Student: The target is the 50S ribosome-binding protein YggL from Achromobacter: MQLYAAAHKPPSHLLDFIAREVSVRTYRSIAPVNGRLRQLNRRQRKKLHVGEFQELHFEVRGSLVSGIDEDAFLDEFIAWIESCNLYFAGGFNEGEIGGIVLAGVGSPTEEQRQSVVRWFKERPEVAEVEAGNFQDSFYGYD

The starting nanobody is: QVQLQESGGGLVQAGGSLRLSCAASGSITSSDIMGWYRQAPGKQREFVAISKLDNTSYAGSVKGRFTISRDNAKNTVYLQMNSLEPEDTAVYYCNVRKSFDQYWGQGTQVTVSA

The predicted pose of the binder on its target:
């Protein structure tokens, strides 16, 4: 995945996620670190980004027809996705646009994921689109 | 399989207009990409305009002068070319893209004299 920063000054966790996108994340800071399971309260779940405070993202990729103005296309996509309170971190590589989609607050919904897919499907510049399953933004497991 | 037949090319003076047509045989839906590319002598084939559903996209060099349209009932795509310039001289090719497959027409010559 080629790196392309979001067009806006994003929330700090989005910047941290973009910077870590090429790194493998682990559960080194939370359970089950040593095999003991503790019942977490709401404050602990929020701090650790688990349970109802889990933050997810999904990958999207689009094959582009050749010869289009890729910068103009990306600008239009960024403007549209940010109007939906979503953020894109990614770029172009050899006729493909690809990256991850994050919510400004919490996680994208399935409806939002389908809306992104639909946006790509309706664009004449896009021949094919694929969207990945939701993945954890903080813990990096499947 | 899709076969494409372009028509409407010819010789026109600078500032003039032409309308190209491309009729497709076979099964074409509004979600298939139909469009136009062109190739001038000694140059690579370049993108001109594409249409998918109710949306269009144009090369910067033709935006505002060319208009792509389609009649899905007739499986036909059109290119209205206005304010033609000598630099628009090329063979114009119709293209249809269905998922992983692309189909091309034989091309129609457009020549714009000064």
């Amino acid at each position: 995945m080629q790196l392309y920063a979001a067009a806006h000054k994003p929330p700090s966790h989005l910047l941290d996620f973009i910077a870590r996108e090429v790194s493998v994340r682990t559960y080194r800071s939370i359970a089950p670190v040593n095999g003991r399971l503790r019942q977490l309260n709401r404050r602990q779940r929020k701090k650790l980004h688990v349970g109802e405070f889990q933050e997810l993202h999904f990958e999207v990729r689009g094959s582009l027809v050749s010869g289009i103005d890729e910068d103009a296309f990306l600008d239009e996509f960024i403007a549209w996705i940010e109007s939906c309170n979503l953020y894109f971190a990614g770029g172009f590589n050899e006729g493909e646009i690809g990256g991850i989609v994050l919510a400004g607050v919490g996680s994208p919904t399935e409806e939002q994921r389908q809306s992104v897919v639909r946006w790509f499907k309706e664009r004449p510049e896009v021949a094919e689109v694929e969207a990945g399953n939701f993945q954890d933004s903080f813990y990096g497991y499947d | 399989q899709v076969q494409l037949q372009e028509s409407g090319g010819g010789l026109v003076q600078a500032g003039g207009s032409l309308r190209l047509s491309c009729a497709a045989s076979g099964s074409i839906t509004s979600s298939d990409i139909m469009g136009w590319y062109r190739q001038a002598p000694g140059k690579q084939r370049e993108f001109v305009a594409i249409s998918k559903l109710d949306n269009t996209s144009y090369a910067g060099s033709v935006k505002g002068r060319f208009t792509i349209s389609r009649d899905n009932a007739k499986n036909t795509v059109y290119l209205q070319m206005n304010s033609l310039e000598p630099e628009d001289t090329a063979v114009y090719y119709c293209n249809v893209r269905k998922s992983f497959d692309q189909y091309w027409g034989q091309g129609t010559q457009v020549t714009v004299s000064a």

Tutor: All structures and outcomes here are computed, and none has been confirmed by experiment.

Student: Numbering sequentially along each chain, what happens with the nanobody's Ile50 to Trp? This CDR2 residue rests against the target's Pro124 and Glu125.

Tutor: The modelled interaction gets much weaker, and no reliable binding arrangement emerges. The indole ring is probably too bulky to fit beside that target loop.

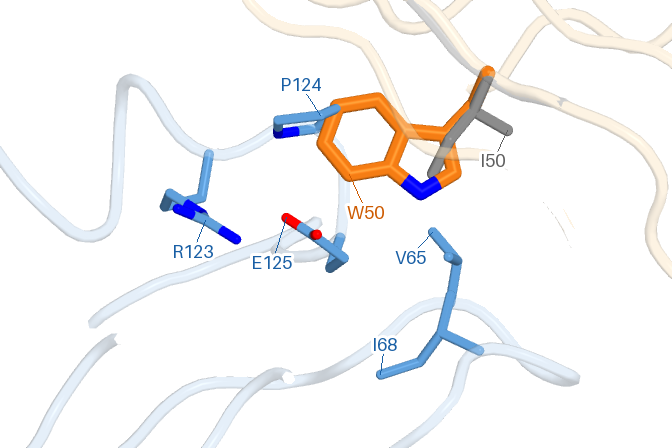
Ile50 to Trp, overlaid on the earlier pose near Pro124 and Glu125, with the old side chain gray, the new one orange and target residues blue. Only one of the repeated predictions is pictured each time, with dashes for its possible hydrogen bonds; the description keeps to bonds found in a majority of the models.

Student: What about Asn55 to Ile with Arg97 to Tyr? Asn55, in CDR2, hydrogen-bonds to the backbone of target Glu122 and touches Pro124; Arg97, in CDR3, contacts target Ala127.

Tutor: The pair is predicted to be harmful, leaving the nanobody's placement uncertain. Isoleucine's side chain cannot make that hydrogen bond, though either change could be responsible.

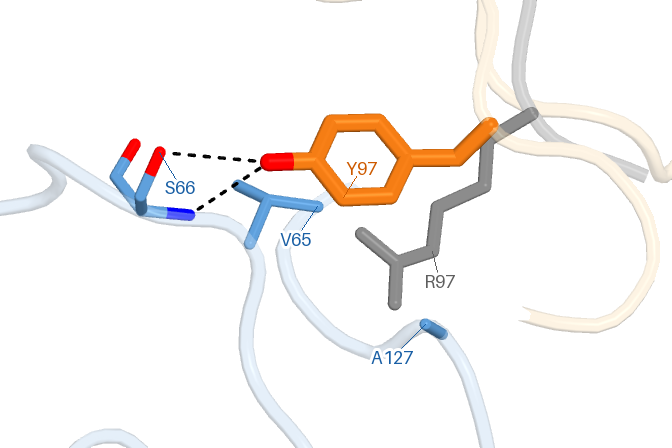
Arg97 to Tyr, near target Val65, Ser66 and Ala127.

Student: And Ser57 to Asp in CDR2? The serine hydrogen-bonds to target Glu125.

Tutor: That is predicted to destabilize the complex. Asp57 brings a negative charge close to Glu125, likely replacing a hydrogen bond with repulsion.

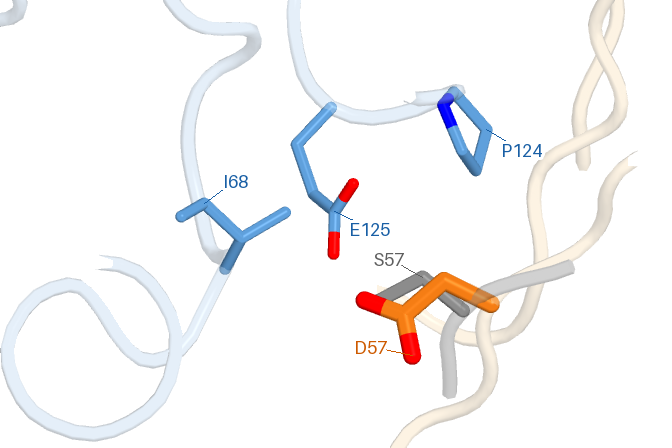
Ser57 to Asp, near target Pro124 and Glu125.

Student: Leu53, also in CDR2, leans on target Glu122. How does Leu53 to Glu fare?

Tutor: The modelled interaction weakens. Glu53 keeps no consistent contact with the target, perhaps because one carboxylate avoids another, whereas leucine can lie along the glutamate's carbons.

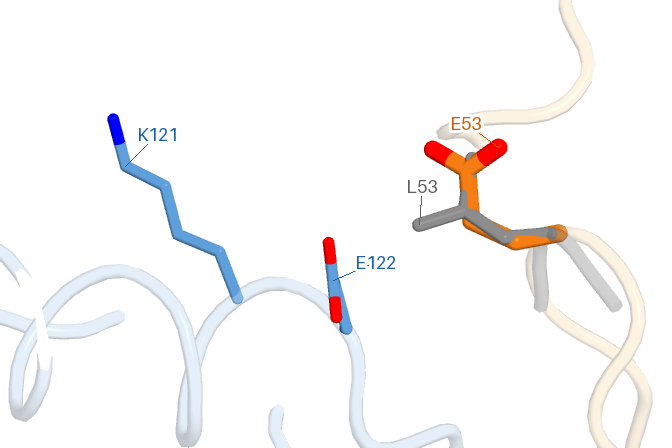
Leu53 to Glu, near target Lys121 and Glu122.

Student: What does Ile50 to Gly do to the site facing target Pro124 and Glu125?

Tutor: It is predicted to be very harmful, with no dependable pose. Glycine offers the loop no side chain and may also loosen the nanobody's own strand.

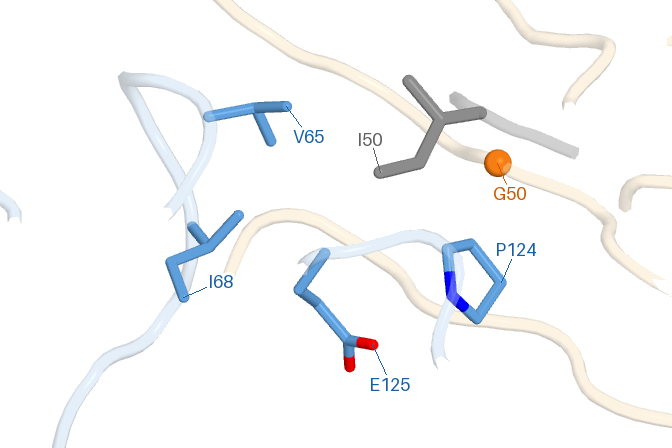
Ile50 to Gly, near target Pro124 and Glu125.

Student: Suppose Ile33 to Val accompanies Asn55 to Ile. Ile33, in CDR1, touches target Ala127, and Asn55 bonds to the Glu122 backbone.

Tutor: Together they are predicted to destabilize the complex severely, and its geometry is unresolved. Both variants containing Ile55 lose ground, which casts suspicion on the missing hydrogen bond without isolating it.

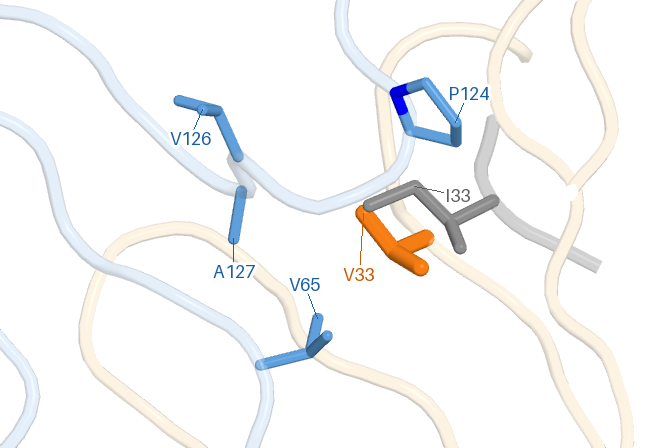
Ile33 to Val, near target Val65 and Ala127.

Student: How about Ile33 to Leu with Ser99 to Gly? Ile33 meets target Ala127, while Ser99, in CDR3, only grazes target Glu128.

Tutor: The modelled interaction becomes far weaker, with no trustworthy placement. Leucine's different branching might fit poorly, or glycine might make CDR3 too flexible.

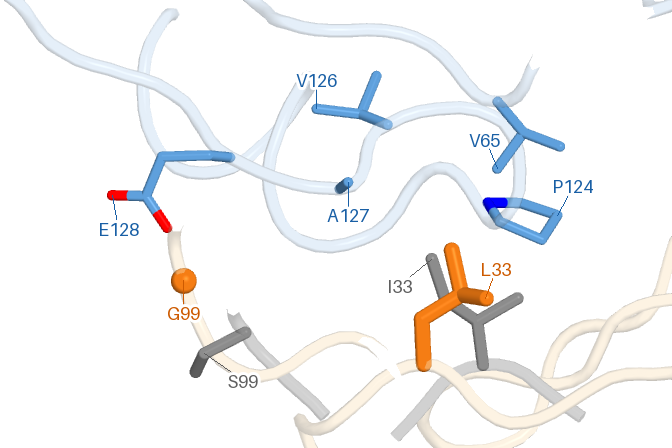
Ile33 to Leu and Ser99 to Gly, near target Ala127 and Glu128.

Student: And Ser57 to His, where serine bonds to target Glu125?

Tutor: This is predicted to be helpful, and the variant becomes the reference. His57 keeps the hydrogen bond and lies against both Pro124 and Glu125. Its ring probably adds contact surface without aspartate's negative charge.

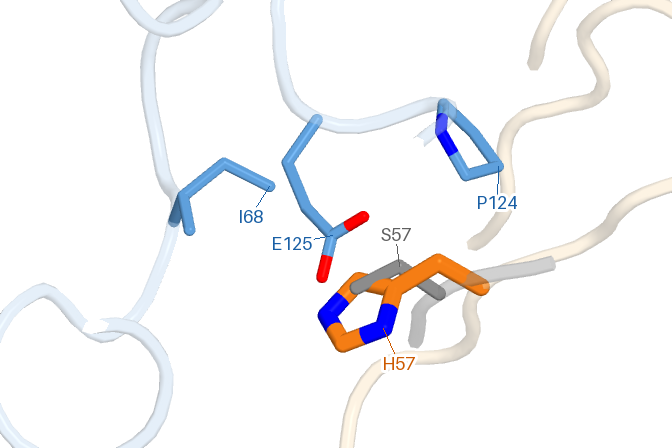
Ser57 to His, near target Pro124 and Glu125.

Student: What comes of Lys52 to Ser in CDR2? The lysine hydrogen-bonds to the backbone of target Lys121, Arg123 and Val126, and touches Pro124.

Tutor: The change is predicted to be highly destabilizing, and no convincing pose remains. Lysine can offer its positive tip to several carbonyls where the target's helix ends; serine is presumably too short to reach them.

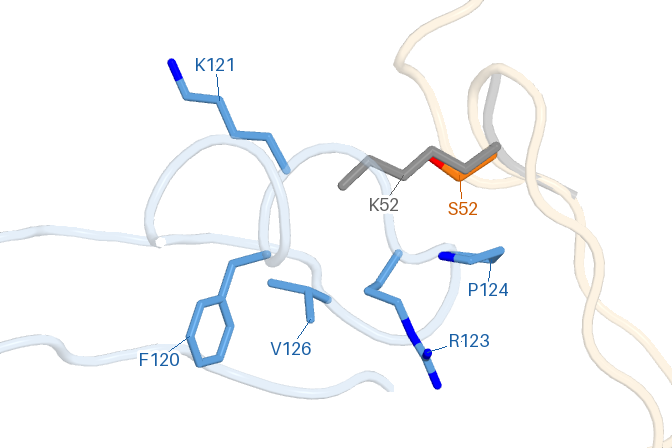
Lys52 to Ser, overlaid on the earlier pose near target Lys121, Arg123, Pro124 and Val126.

Student: Take Asn55 to Met with Arg97 to Val. Asn55 bonds to the target's Glu122 backbone, and Arg97 contacts Ala127.

Tutor: The modelled interaction is weaker than the reference's. Met55 still touches Pro124 but loses the hydrogen bond, while Val97 contacts target Val65 instead of Ala127. Either loss could matter.

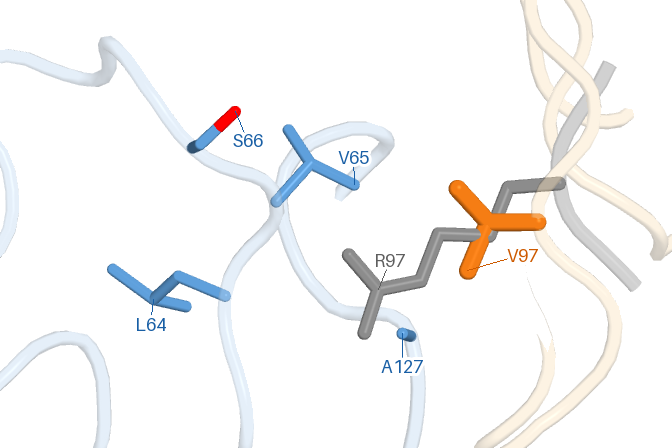
Arg97 to Val, near target Val65 and Ala127.

Student: What about Ile33 to Val with Phe100 to Lys? In the reference, Ile33 touches target Val65 and Ala127, and Phe100, in CDR3, rests on target Glu128.

Tutor: The pair is predicted to stabilize the complex, so both join His57 in the reference. Val33 retains only Val65, and Lys100 just brushes target Ser63 and Glu128. Elsewhere, nanobody Ile50 gains contact with Glu125, Arg97 bonds to the target's Leu64 backbone, and Gln102 bonds to target Ser66. A slight resettling or lysine's charge near Glu128 may explain the gain, but neither change can be credited alone.

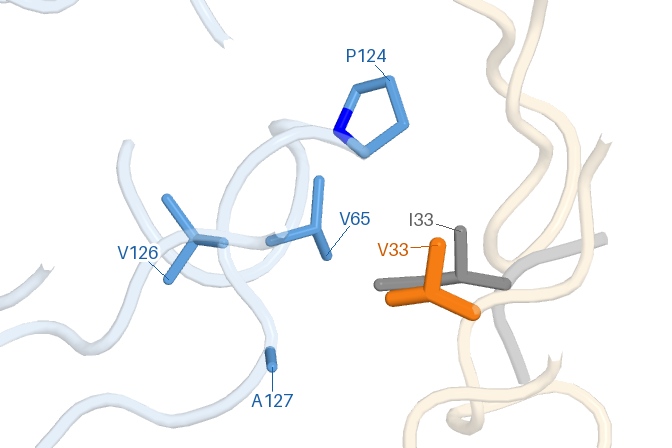
Ile33 to Val, near target Val65 and Ala127.

Student: And Thr56 to Ile with Ser99 to Glu? Thr56, in CDR2, hardly reaches target Pro124; Ser99 now hydrogen-bonds to target Glu128.

Tutor: They are predicted to do great harm, leaving no well-defined complex. Glu99 would confront Glu128 with a like charge, a plausible cause, although Ile56 may contribute.

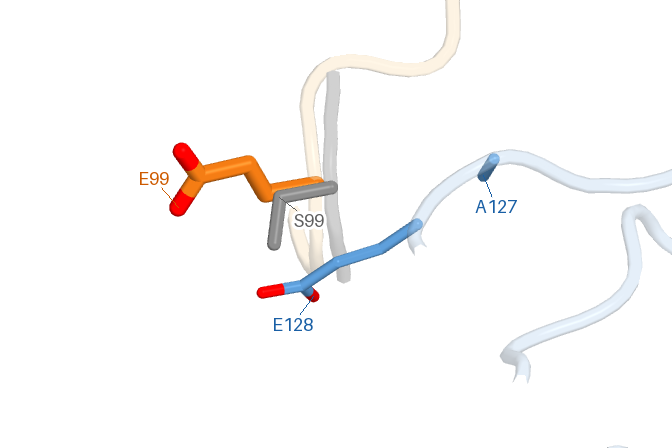
Ser99 to Glu, overlaid on the earlier pose near target Ala127 and Glu128.

Student: How does Ile50 to Ser do with Arg97 to Asn? Ile50 touches target Pro124 and Glu125; Arg97 bonds to the Leu64 backbone and contacts Val65 and Ala127.

Tutor: The modelled interaction gets stronger, and both changes enter the reference. Ser50 touches Pro124 and hydrogen-bonds to its backbone, which the side chains of isoleucine and glycine cannot do. Asn97 keeps Val65 and Ala127 but gives up the Leu64 bond. Nanobody Lys52 loses its Arg123 bond yet gains contact with Lys121, while Leu53 settles against Glu122 and Lys100 against Ser63. The smaller side chains may allow a closer fit, though their contributions are inseparable.

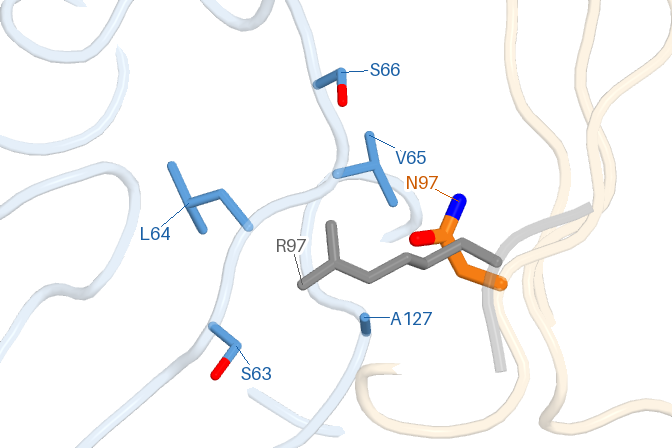
Arg97 to Asn, near target Leu64, Val65 and Ala127.

Student: What about Ser50 to Tyr with Lys100 to Gln? Ser50 bonds to the target's Pro124 backbone, and Lys100 lies against Ser63 and Glu128.

Tutor: This variant is predicted to destabilize the complex greatly, with no credible pose. Tyrosine probably crowds the loop, as tryptophan seems to, and glutamine also removes a positive charge beside Glu128.

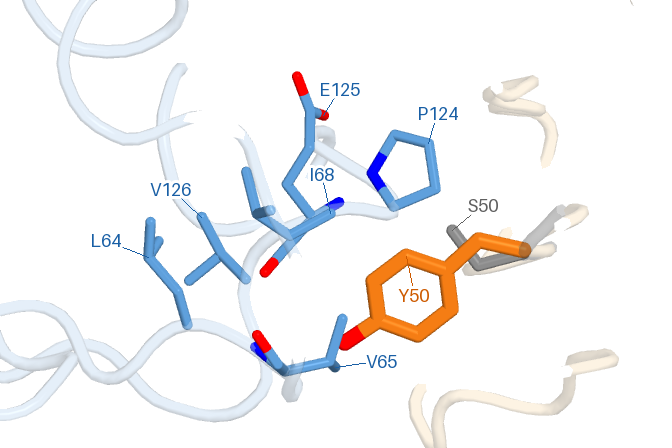
Ser50 to Tyr, overlaid on the earlier pose near target Pro124 and Glu125.

Student: And Val33 to Phe, where valine touches target Val65?

Tutor: The modelled interaction weakens sharply, and the nanobody cannot be placed reliably. The space beside Val65 is probably too tight for a ring.

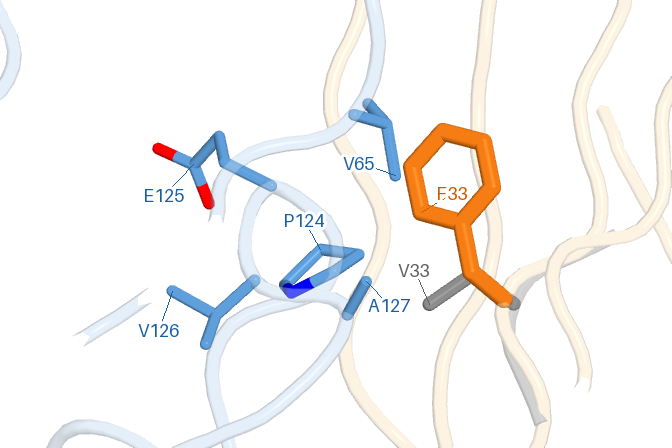
Val33 to Phe, overlaid on the earlier pose near target Val65 and Ala127.

Student: Which design is best overall?

Tutor: The one carrying Val33, Ser50, His57, Asn97 and Lys100. Its predicted interaction is far stronger than the starting nanobody's, and its interface is modelled with confidence: QVQLQESGGGLVQAGGSLRLSCAASGSITSSDVMGWYRQAPGKQREFVASSKLDNTHYAGSVKGRFTISRDNAKNTVYLQMNSLEPEDTAVYYCNVNKSKDQYWGQGTQVTVSA

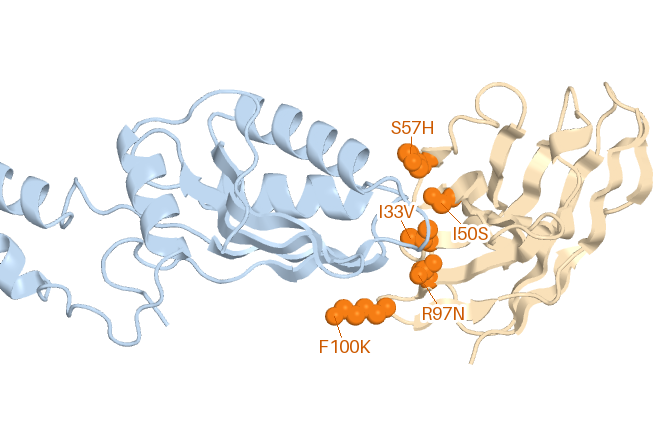
The final complex, with the target pale blue, the nanobody pale orange and side chains differing from the start as orange spheres.

Student: So what does this target want from a binder?

Tutor: The predictions favor hydrogen bonds to the target's exposed backbone from Lys121 to Val126. On the nanobody, that means a long, positive Lys52, probably supported by small, polar Ser50 and Asn55. Uncharged Leu53 suits target Glu122, and the His57 ring suits Pro124 and Glu125.

Alongside, they favor compact Val33 and Asn97 against target Val65, with the Ser99 hydroxyl and positive Lys100 near Glu128, although support for these comes largely from paired changes. Framework Tyr37 and Phe47, with CDR3's Gln102, cover the target's Ser66 to Ile68 loop but are never varied.

They disfavor acidic residues at nanobody positions 53, 57 and probably 99, all facing glutamates, along with aromatic bulk at 33 or 50, glycine at 50, a shortened side chain at 52, and probably hydrophobic replacements at 55.